# Variants of a minibinder against a bacterial DUF3024 protein

The target is a bacterial DUF3024 domain-containing protein.

Target sequence: MALPVLTKRLVEIKLGAYCEKRIPHHARDQVRLSYVIRGNSVTLNEERIAFSQPGTWVTVPIAQFRYEDNGSWGLFCSDRNSKWHRYHQAKPSRDLDTLLAALDADQTGIFWG

Starting minibinder sequence: SREEEIKRLFRRAVDFIRMFTKDPDAKKFIDLLERAYEARKKDKKKAEELIEEARELVEAKPPRYHWVLDDVVYLFN

The predicted pose of the binder on its target:
Amino acid sequence: MALPVLTKRLVEIKLGAYCEKRIPHHARDQVRLSYVIRGNSVTLNEERIAFSQPGTWVTVPIAQFRYEDNGSWGLFCSDRNSKWHRYHQAKPSRDLDTLLAALDADQTGIFWG
Amino acid sequence: SREEEIKRLFRRAVDFIRMFTKDPDAKKFIDLLERAYEARKKDKKKAEELIEEARELVEAKPPRYHWVLDDVVYLFN
């Protein structure tokens, strides 16, 4: 199932701004943020230089936002097996900004460490 | 030299964790990796034990720790 058109546009605006804001300009030759929309899921990725292979960028999944049938978003975190688990410190919300704030605050350290 | 390059790349990996994490355990993780780096040629078993200790330390931590650890292990081999 794909995101509704207006919801997809909202994601592009808000995730785009988040990716731009979170990484300082002087660090962008080492780390970047990106996102991928697939169906009803939006995966936020951290891209960084592979230290073992200089000149190569690797993509590391950090968080996933899932759009549910009731119009709410859920926030998910990744485990060491690349499996997604619901982030229990943030309740599902119709307001994507609420979940982005929870991700940025990262009270448990599970997203950013 | 090749050893100088490995040292430089290792330092970049460690600096990434130092720069982009606030986790108190990041310092312990870095210490384990630095000690493994120092041991890697003269006491391979010790280096492997330190790497495994680092792996256990970050098992439940964000993916950036796991990916840095994998890169460091690759550099050492």

All structures and binding effects here are model predictions, and experiments might show otherwise.

1. Trp67Ser, in helix 4 of the binder, is predicted to boost binding greatly over the starting design. With tryptophan here, the binder cannot be placed reliably on the target. Ser67 lies against target Val60 and hydrogen bonds to target Arg48 through both its side chain and its backbone. The bulky indole probably obstructs a close approach, whereas a small hydroxyl group both fits and gives the arginine a partner. This mutant becomes the running best.

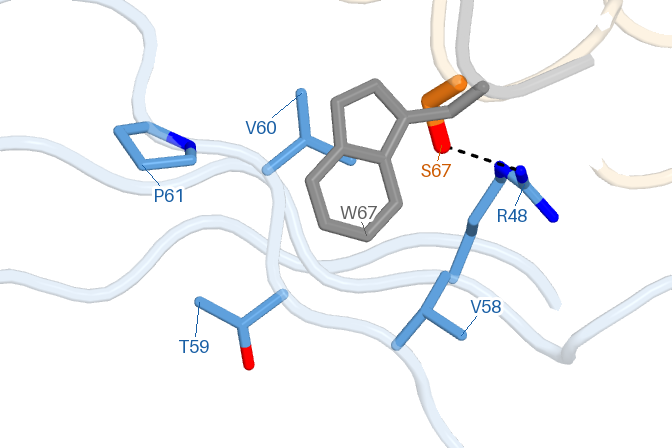
Trp67Ser near target Arg48 and Val60, with the old side chain in gray, the new one in orange and target residues in blue. Here and below, any dashes link polar atoms that lie close in one sampled model; only those that persist from model to model count as bonds in the text.

2. With Arg64Tyr, also in helix 4, computed binding goes down sharply. Binder Arg64 forms a salt bridge with target Glu46 and a hydrogen bond to the backbone of target Trp112, while the tyrosine mutant has no well-defined binding mode. Tyrosine can donate a hydrogen bond but has no positive charge to pair with the glutamate, a likely reason for the loss. The edit is discarded.

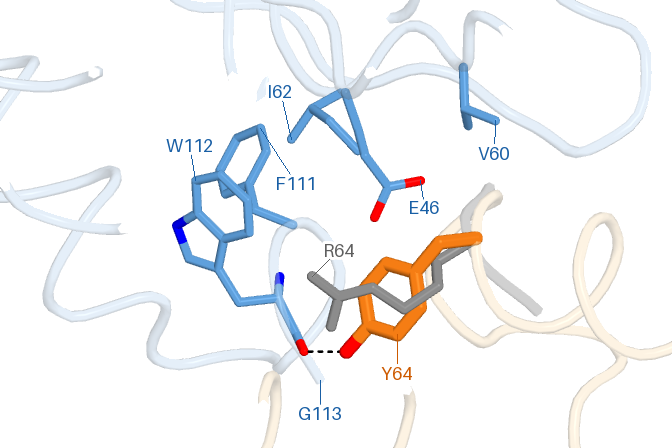
Arg64Tyr near target Glu46, Val60 and Trp112.

3. Leu9Arg, in helix 1, is predicted to be beneficial. The leucine rests on target Pro54. Arginine preserves that contact, extends to target Phe51 and hydrogen bonds to the backbone of target Ser52. Elsewhere, binder Asp71 gains contacts with target Ala50 and the Ser52 backbone, and binder Arg64 settles against target Trp112, although binder Phe20 leaves target Ala27. The gain may reflect better seating of the binder as a whole, and need not depend on the added charge. The edit joins Trp67Ser in the running best.

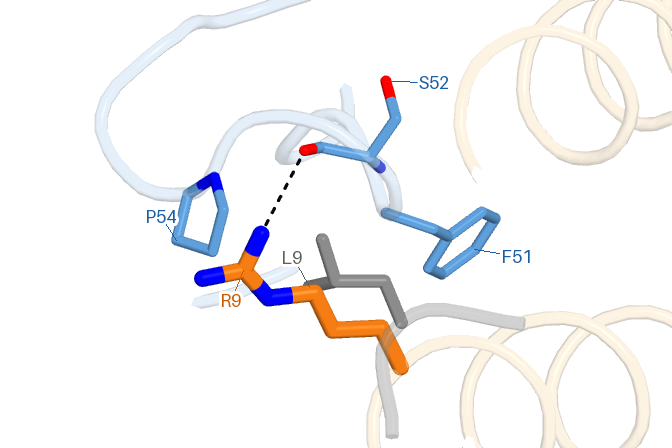
Leu9Arg beside target Phe51, Ser52 and Pro54.

4. When Arg12Val and Ala13Glu in helix 1 are combined with the loop edit Asp23Thr, the modelled interface deteriorates markedly. Binder Arg12 lies against target Phe51, but the shorter valine only grazes target Gln30. Glu13 keeps alanine's contact with Phe51 and adds a salt bridge to target Arg48, and Thr23 hydrogen bonds to the backbone of target Gly113, which the aspartate simply touched. The binder shifts, gaining contacts with target Arg22, Ala27 and Val31, while its Arg9 and Phe16 lose contacts along the target loop from Phe51 to Pro54. A looser hold on that loop may outweigh the new interactions, though no single edit can be blamed. None is kept.

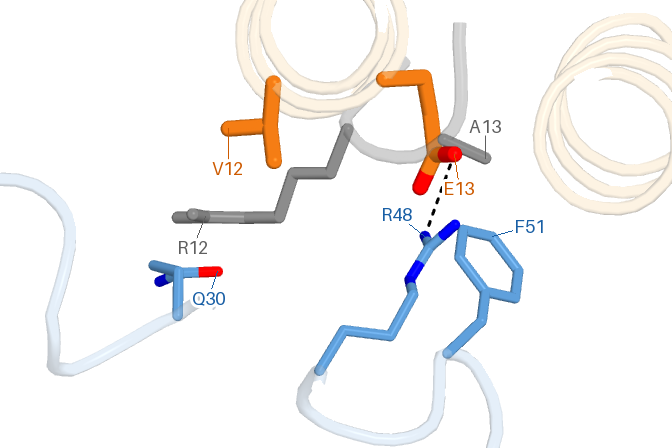
Ala13Glu and Arg12Val with target Gln30, Arg48 and Phe51.

5. Ala60Asp, in the binder loop before helix 4, is predicted to be neutral. Alanine makes only glancing contact with target Ile110, whereas aspartate forms a salt bridge with target Arg80. Binder Arg9 also gains packing against target Ser52. An ion pair between loops may repay little more than the cost of ordering and desolvating its partners. The running best retains alanine.

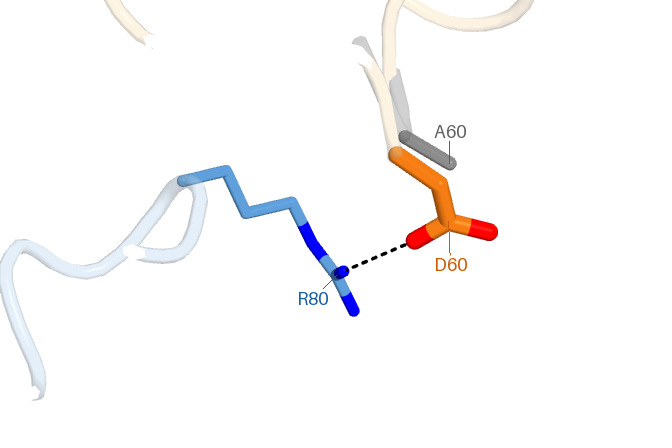
Ala60Asp with target Arg80.

6. Ala13Ile is predicted to diminish binding substantially. Both side chains touch target Phe51 from helix 1, but with isoleucine, binder Asp71 loses its packing against target Ala50 and its hydrogen bond to the backbone of target Ser52. The larger residue may wedge this target loop away from helix 4. Limited room would also fit the result for mutant 4, which has glutamate here. Ala13 stays.

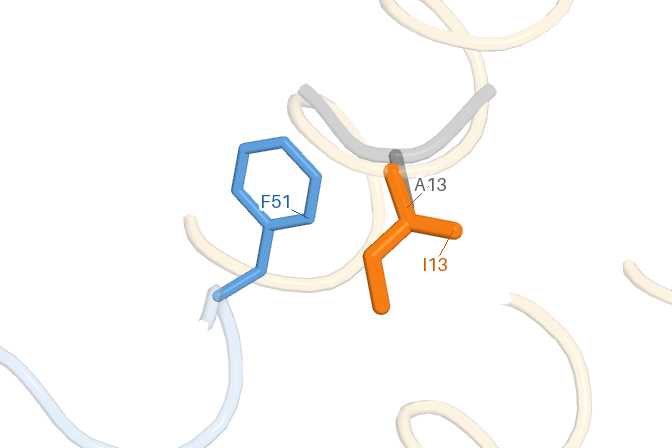
Ala13Ile beside target Phe51.

7. Together, Arg12Gly, Glu59Ser and Asp71His are predicted to be strongly deleterious. In the running best, binder Arg12 contacts target Phe51, and binder Glu59, in helix 3, only brushes target Arg80. Asp71, in helix 4, does far more: it pairs with target Arg48, nestles against target Ala50 and Phe51, and hydrogen bonds to the target's Phe51 and Ser52 backbone and Ser52 side chain. The mutant has no dependable placement. Losing this network is a plausible cause, but glycine may also destabilize helix 1, and the effects cannot be separated. All three edits are dropped.

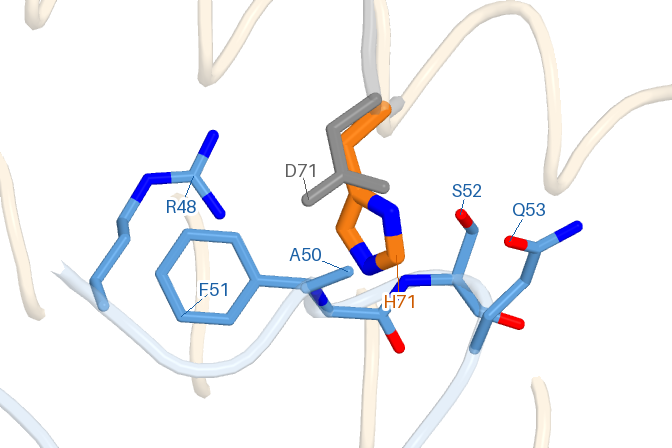
Asp71His, with the mutant laid onto the earlier design's pose, near target Arg48, Ala50, Phe51 and Ser52.

8. Computed binding goes down steeply for the mutant carrying Arg9His, Arg12Val and Arg64Met. Binder Arg9 and Arg12 had engaged the target's Phe51 loop, and binder Arg64 had held target Glu46 and Trp112. Without them, no convincing complex emerges. Methionine offers much of arginine's length but lacks its charge and hydrogen bond donors, which may matter, although the helix 1 edits could contribute too. The running best is unchanged.

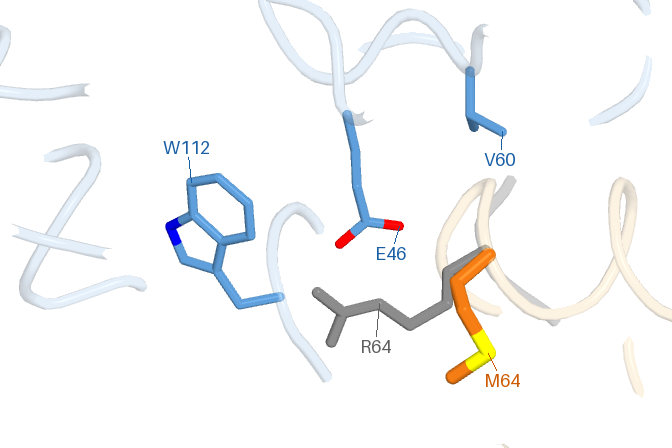
Arg64Met near target Glu46, Val60 and Trp112.

9. Arg64Tyr, now made in the presence of Leu9Arg, is again predicted to diminish binding severely. Here the arginine lies against target Trp112, besides bonding to its backbone and pairing with target Glu46. Tyrosine once more leaves the binder's position uncertain, so the added helix 1 contacts apparently cannot compensate. Arg64 is retained.

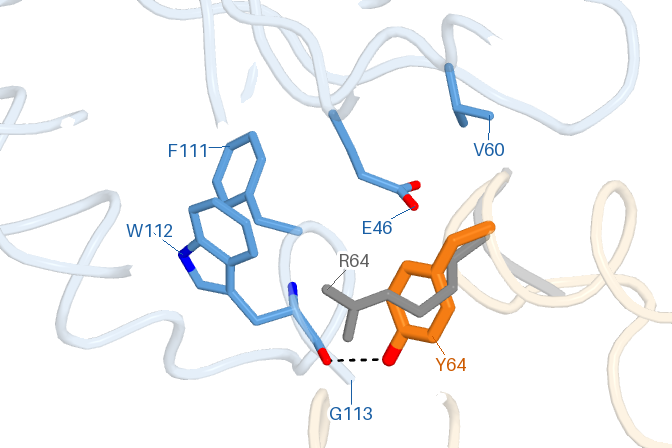
Arg64Tyr with target Glu46, Phe111, Trp112 and Gly113.

10. The combination of Thr21Tyr, Glu59Asp and Asp71Tyr makes the modelled interface deteriorate greatly. Binder Thr21, in the loop after helix 1, only skims target Trp112 and Gly113, and binder Glu59 is similarly marginal at target Arg80. The mutant cannot be positioned with confidence. Replacing Asp71 is the likeliest cause, since a neutral aromatic ring cannot reproduce its salt bridge to target Arg48, but this mutant does not isolate that edit. None of the edits is carried forward.

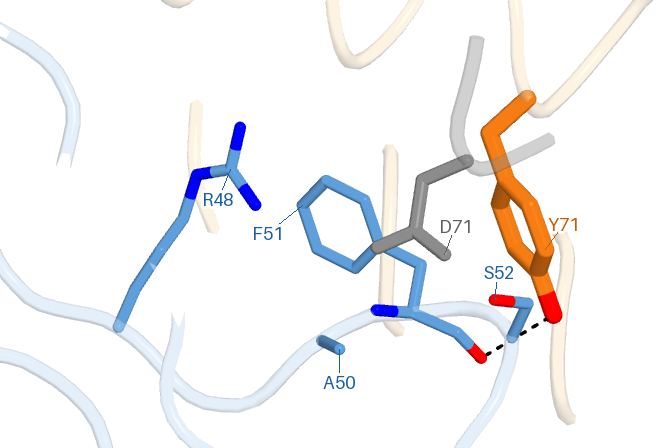
Asp71Tyr near target Arg48, Ala50, Phe51 and Ser52.

11. Lys22Gln leaves computed binding essentially unchanged. This binder loop residue hydrogen bonds to target Gly113 from backbone to backbone, an interaction that glutamine preserves and that presumably depends little on the side chain. An added contact between binder Pro62 and target Trp112 brings no evident advantage, and the running best keeps lysine.

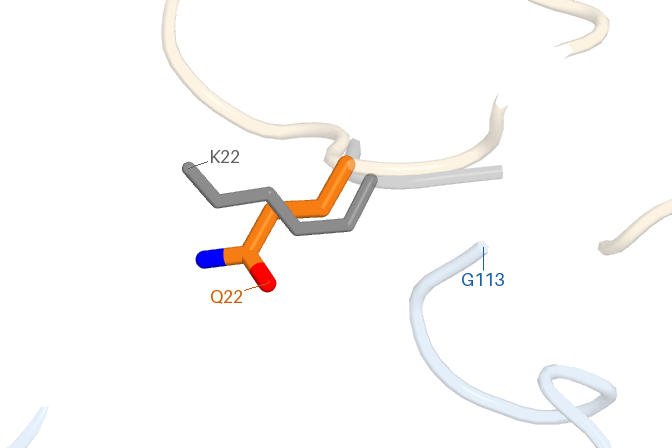
Lys22Gln beside target Gly113.

12. Pro63Ser, at the start of helix 4, is predicted to be deleterious. Proline sits against target Ser78, whereas serine makes only faint contact with target Val60, Pro61, Ser78 and Asp79. The ring probably supplies a compact packing surface and may also steady the backbone next to binder Arg64. The edit is not kept.

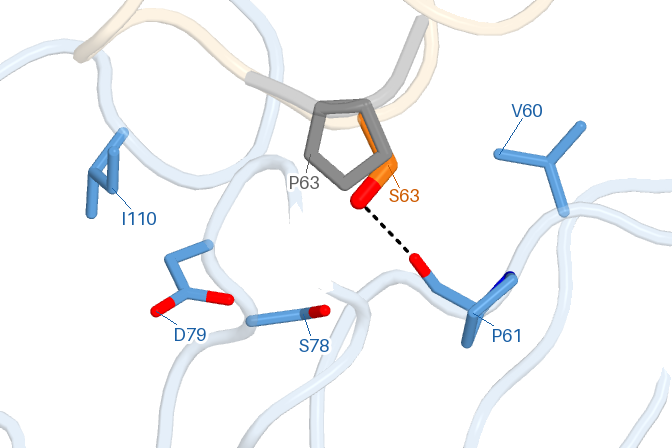
Pro63Ser among target Val60, Pro61, Ser78 and Asp79.

13. On its own, Asp71Trp is predicted to diminish binding drastically. Aspartate links target Arg48 with the hydrogen bond donors of target Phe51 and Ser52, while the tryptophan mutant finds no reliable arrangement on the target. A site that suits a small carboxylate is likely to offer neither the room nor the chemistry for a large, uncharged indole. Asp71 remains.

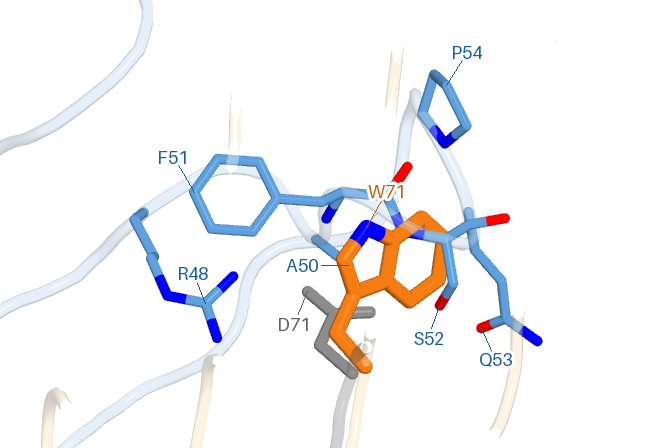
Asp71Trp, with the mutant laid onto the earlier design's pose, near target Arg48 and Ala50 through Pro54.

14. With Arg64Ile, the modelled interface deteriorates severely. The arginine's contacts with target Glu46 and Trp112 give way to an ill-defined complex. Isoleucine is short, branched and nonpolar, and like the tyrosine and methionine tried here it cannot form a salt bridge. The pattern suggests that this site needs charge as well as reach. The running best stands.

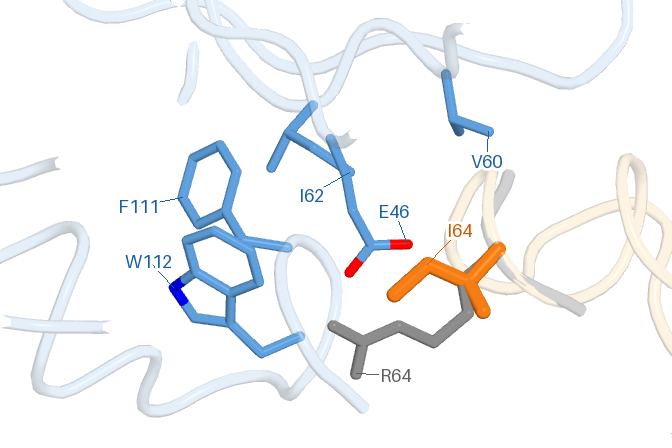
Arg64Ile near target Glu46, Ile62 and Trp112.

15. Asp71Leu is predicted to be highly deleterious. Leucine still touches target Phe51 but loses the salt bridge to target Arg48 and the hydrogen bonds to the adjoining loop. The binder moves, so that its Met19 and Phe20 meet target Ala27 and Arg22, respectively, and its Arg9 exchanges its former contacts for a hydrogen bond to the Phe51 backbone. Because leucine resembles aspartate in shape, the result points to the carboxylate itself as the requirement. The edit is discarded.

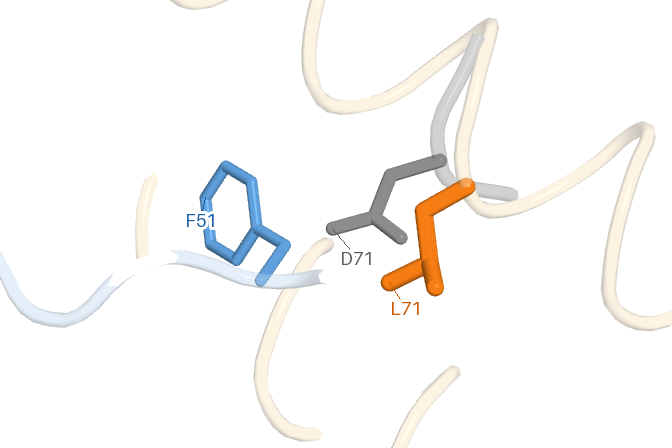
Asp71Leu beside target Phe51, with the old binder laid onto the new pose.

16. Phe16Asn, in helix 1, sends computed binding far down. The phenylalanine ring rests against target Val31, Arg48 and Phe51, and with asparagine the binder has no clear seat on the target. A small polar amide probably cannot fill this space or cover its nonpolar surfaces. Phe16 is retained.

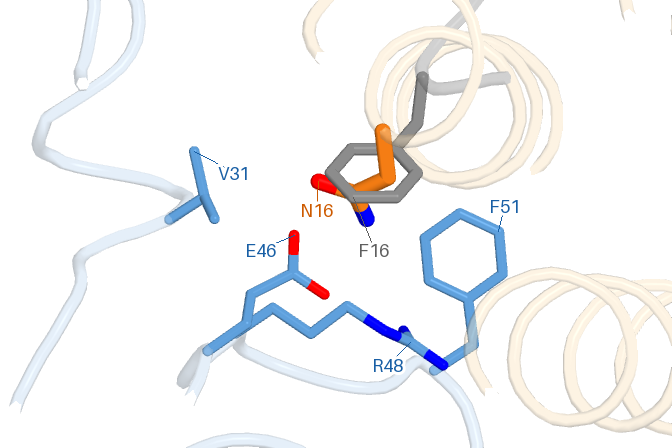
Phe16Asn among target Val31, Glu46, Arg48 and Phe51.

17. Tyr74Glu, near the end of helix 4, is predicted to boost binding. Tyrosine contacts target Ser52 and Gln53, whereas glutamate touches only Ser52, so the contacts do not explain the gain. One possibility is that a charged, helix-favoring residue suits the edge of the interface better than an aromatic ring. The edit enters the running best.

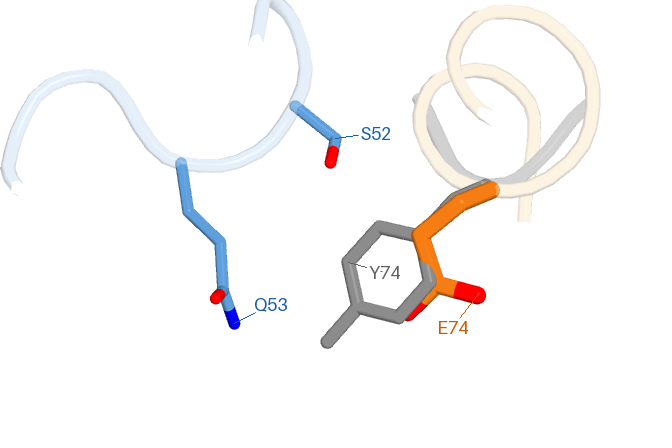
Tyr74Glu beside target Ser52 and Gln53.

18. With Arg9Glu, Thr21Phe and Ala54Leu together, the modelled interface improves. Binder Glu9 keeps the contact with target Pro54 but gives up those with target Phe51 and Ser52. Neither Phe21 in the binder loop nor Leu54 in helix 3 touches the target consistently, and binder Lys22 loses its backbone bond to target Gly113. Binder Arg12, however, now lies against target Ile49 and hydrogen bonds to target Gln30 and the backbone of target Ala50. Glu9, about one helical turn away, might help orient that arginine, but no edit can be credited individually. All three are carried forward.

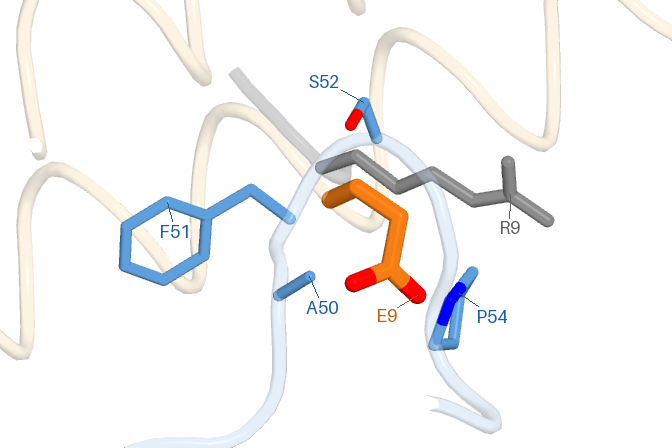
Arg9Glu near target Ala50, Phe51, Ser52 and Pro54.

Mutant 18 is the best design overall. It differs from the start by Leu9Glu, Thr21Phe, Ala54Leu, Trp67Ser and Tyr74Glu, and is predicted to bind far better, through a confidently modelled interface.

Final sequence: SREEEIKREFRRAVDFIRMFFKDPDAKKFIDLLERAYEARKKDKKKAEELIEELRELVEAKPPRYHSVLDDVVELFN

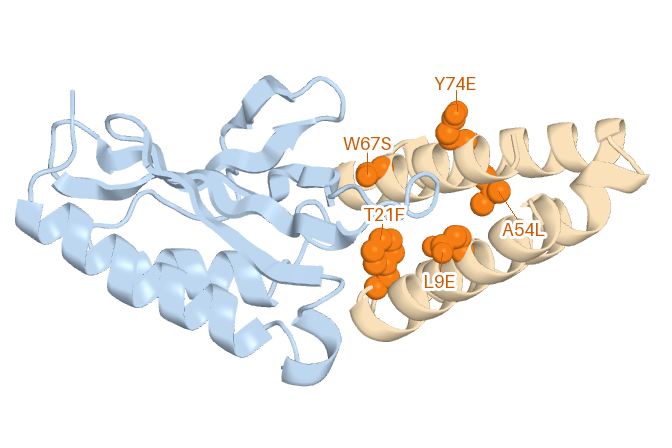
The whole final complex, with the target in pale blue, the binder in pale orange and the side chains that differ from the start as orange spheres.

The predictions favor a binder whose helix 4 complements the target's charges and exposed backbone. Binder position 64 calls for arginine, to engage target Glu46 and Trp112, and position 71 for aspartate, to link target Arg48 with Phe51 and Ser52. Between them, a small polar serine at position 67 is much preferred to tryptophan, and proline is preferred to serine at position 63. On helix 1, the favored arrangement surrounds target Phe51 with the binder's aromatic Phe16, small Ala13 and long Arg12, although Arg12 is never edited alone. At the periphery, glutamate is favored over tyrosine at binder position 74, and position 9 carries either charge in improved designs.

The predictions disfavor bulk at binder positions 13 and 67, uncharged replacements at 64 and 71, and a small polar residue at 16. They also show no clear reward for an extra salt bridge from binder position 60, and favor keeping the existing contacts around target Glu46, Arg48 and Phe51 intact.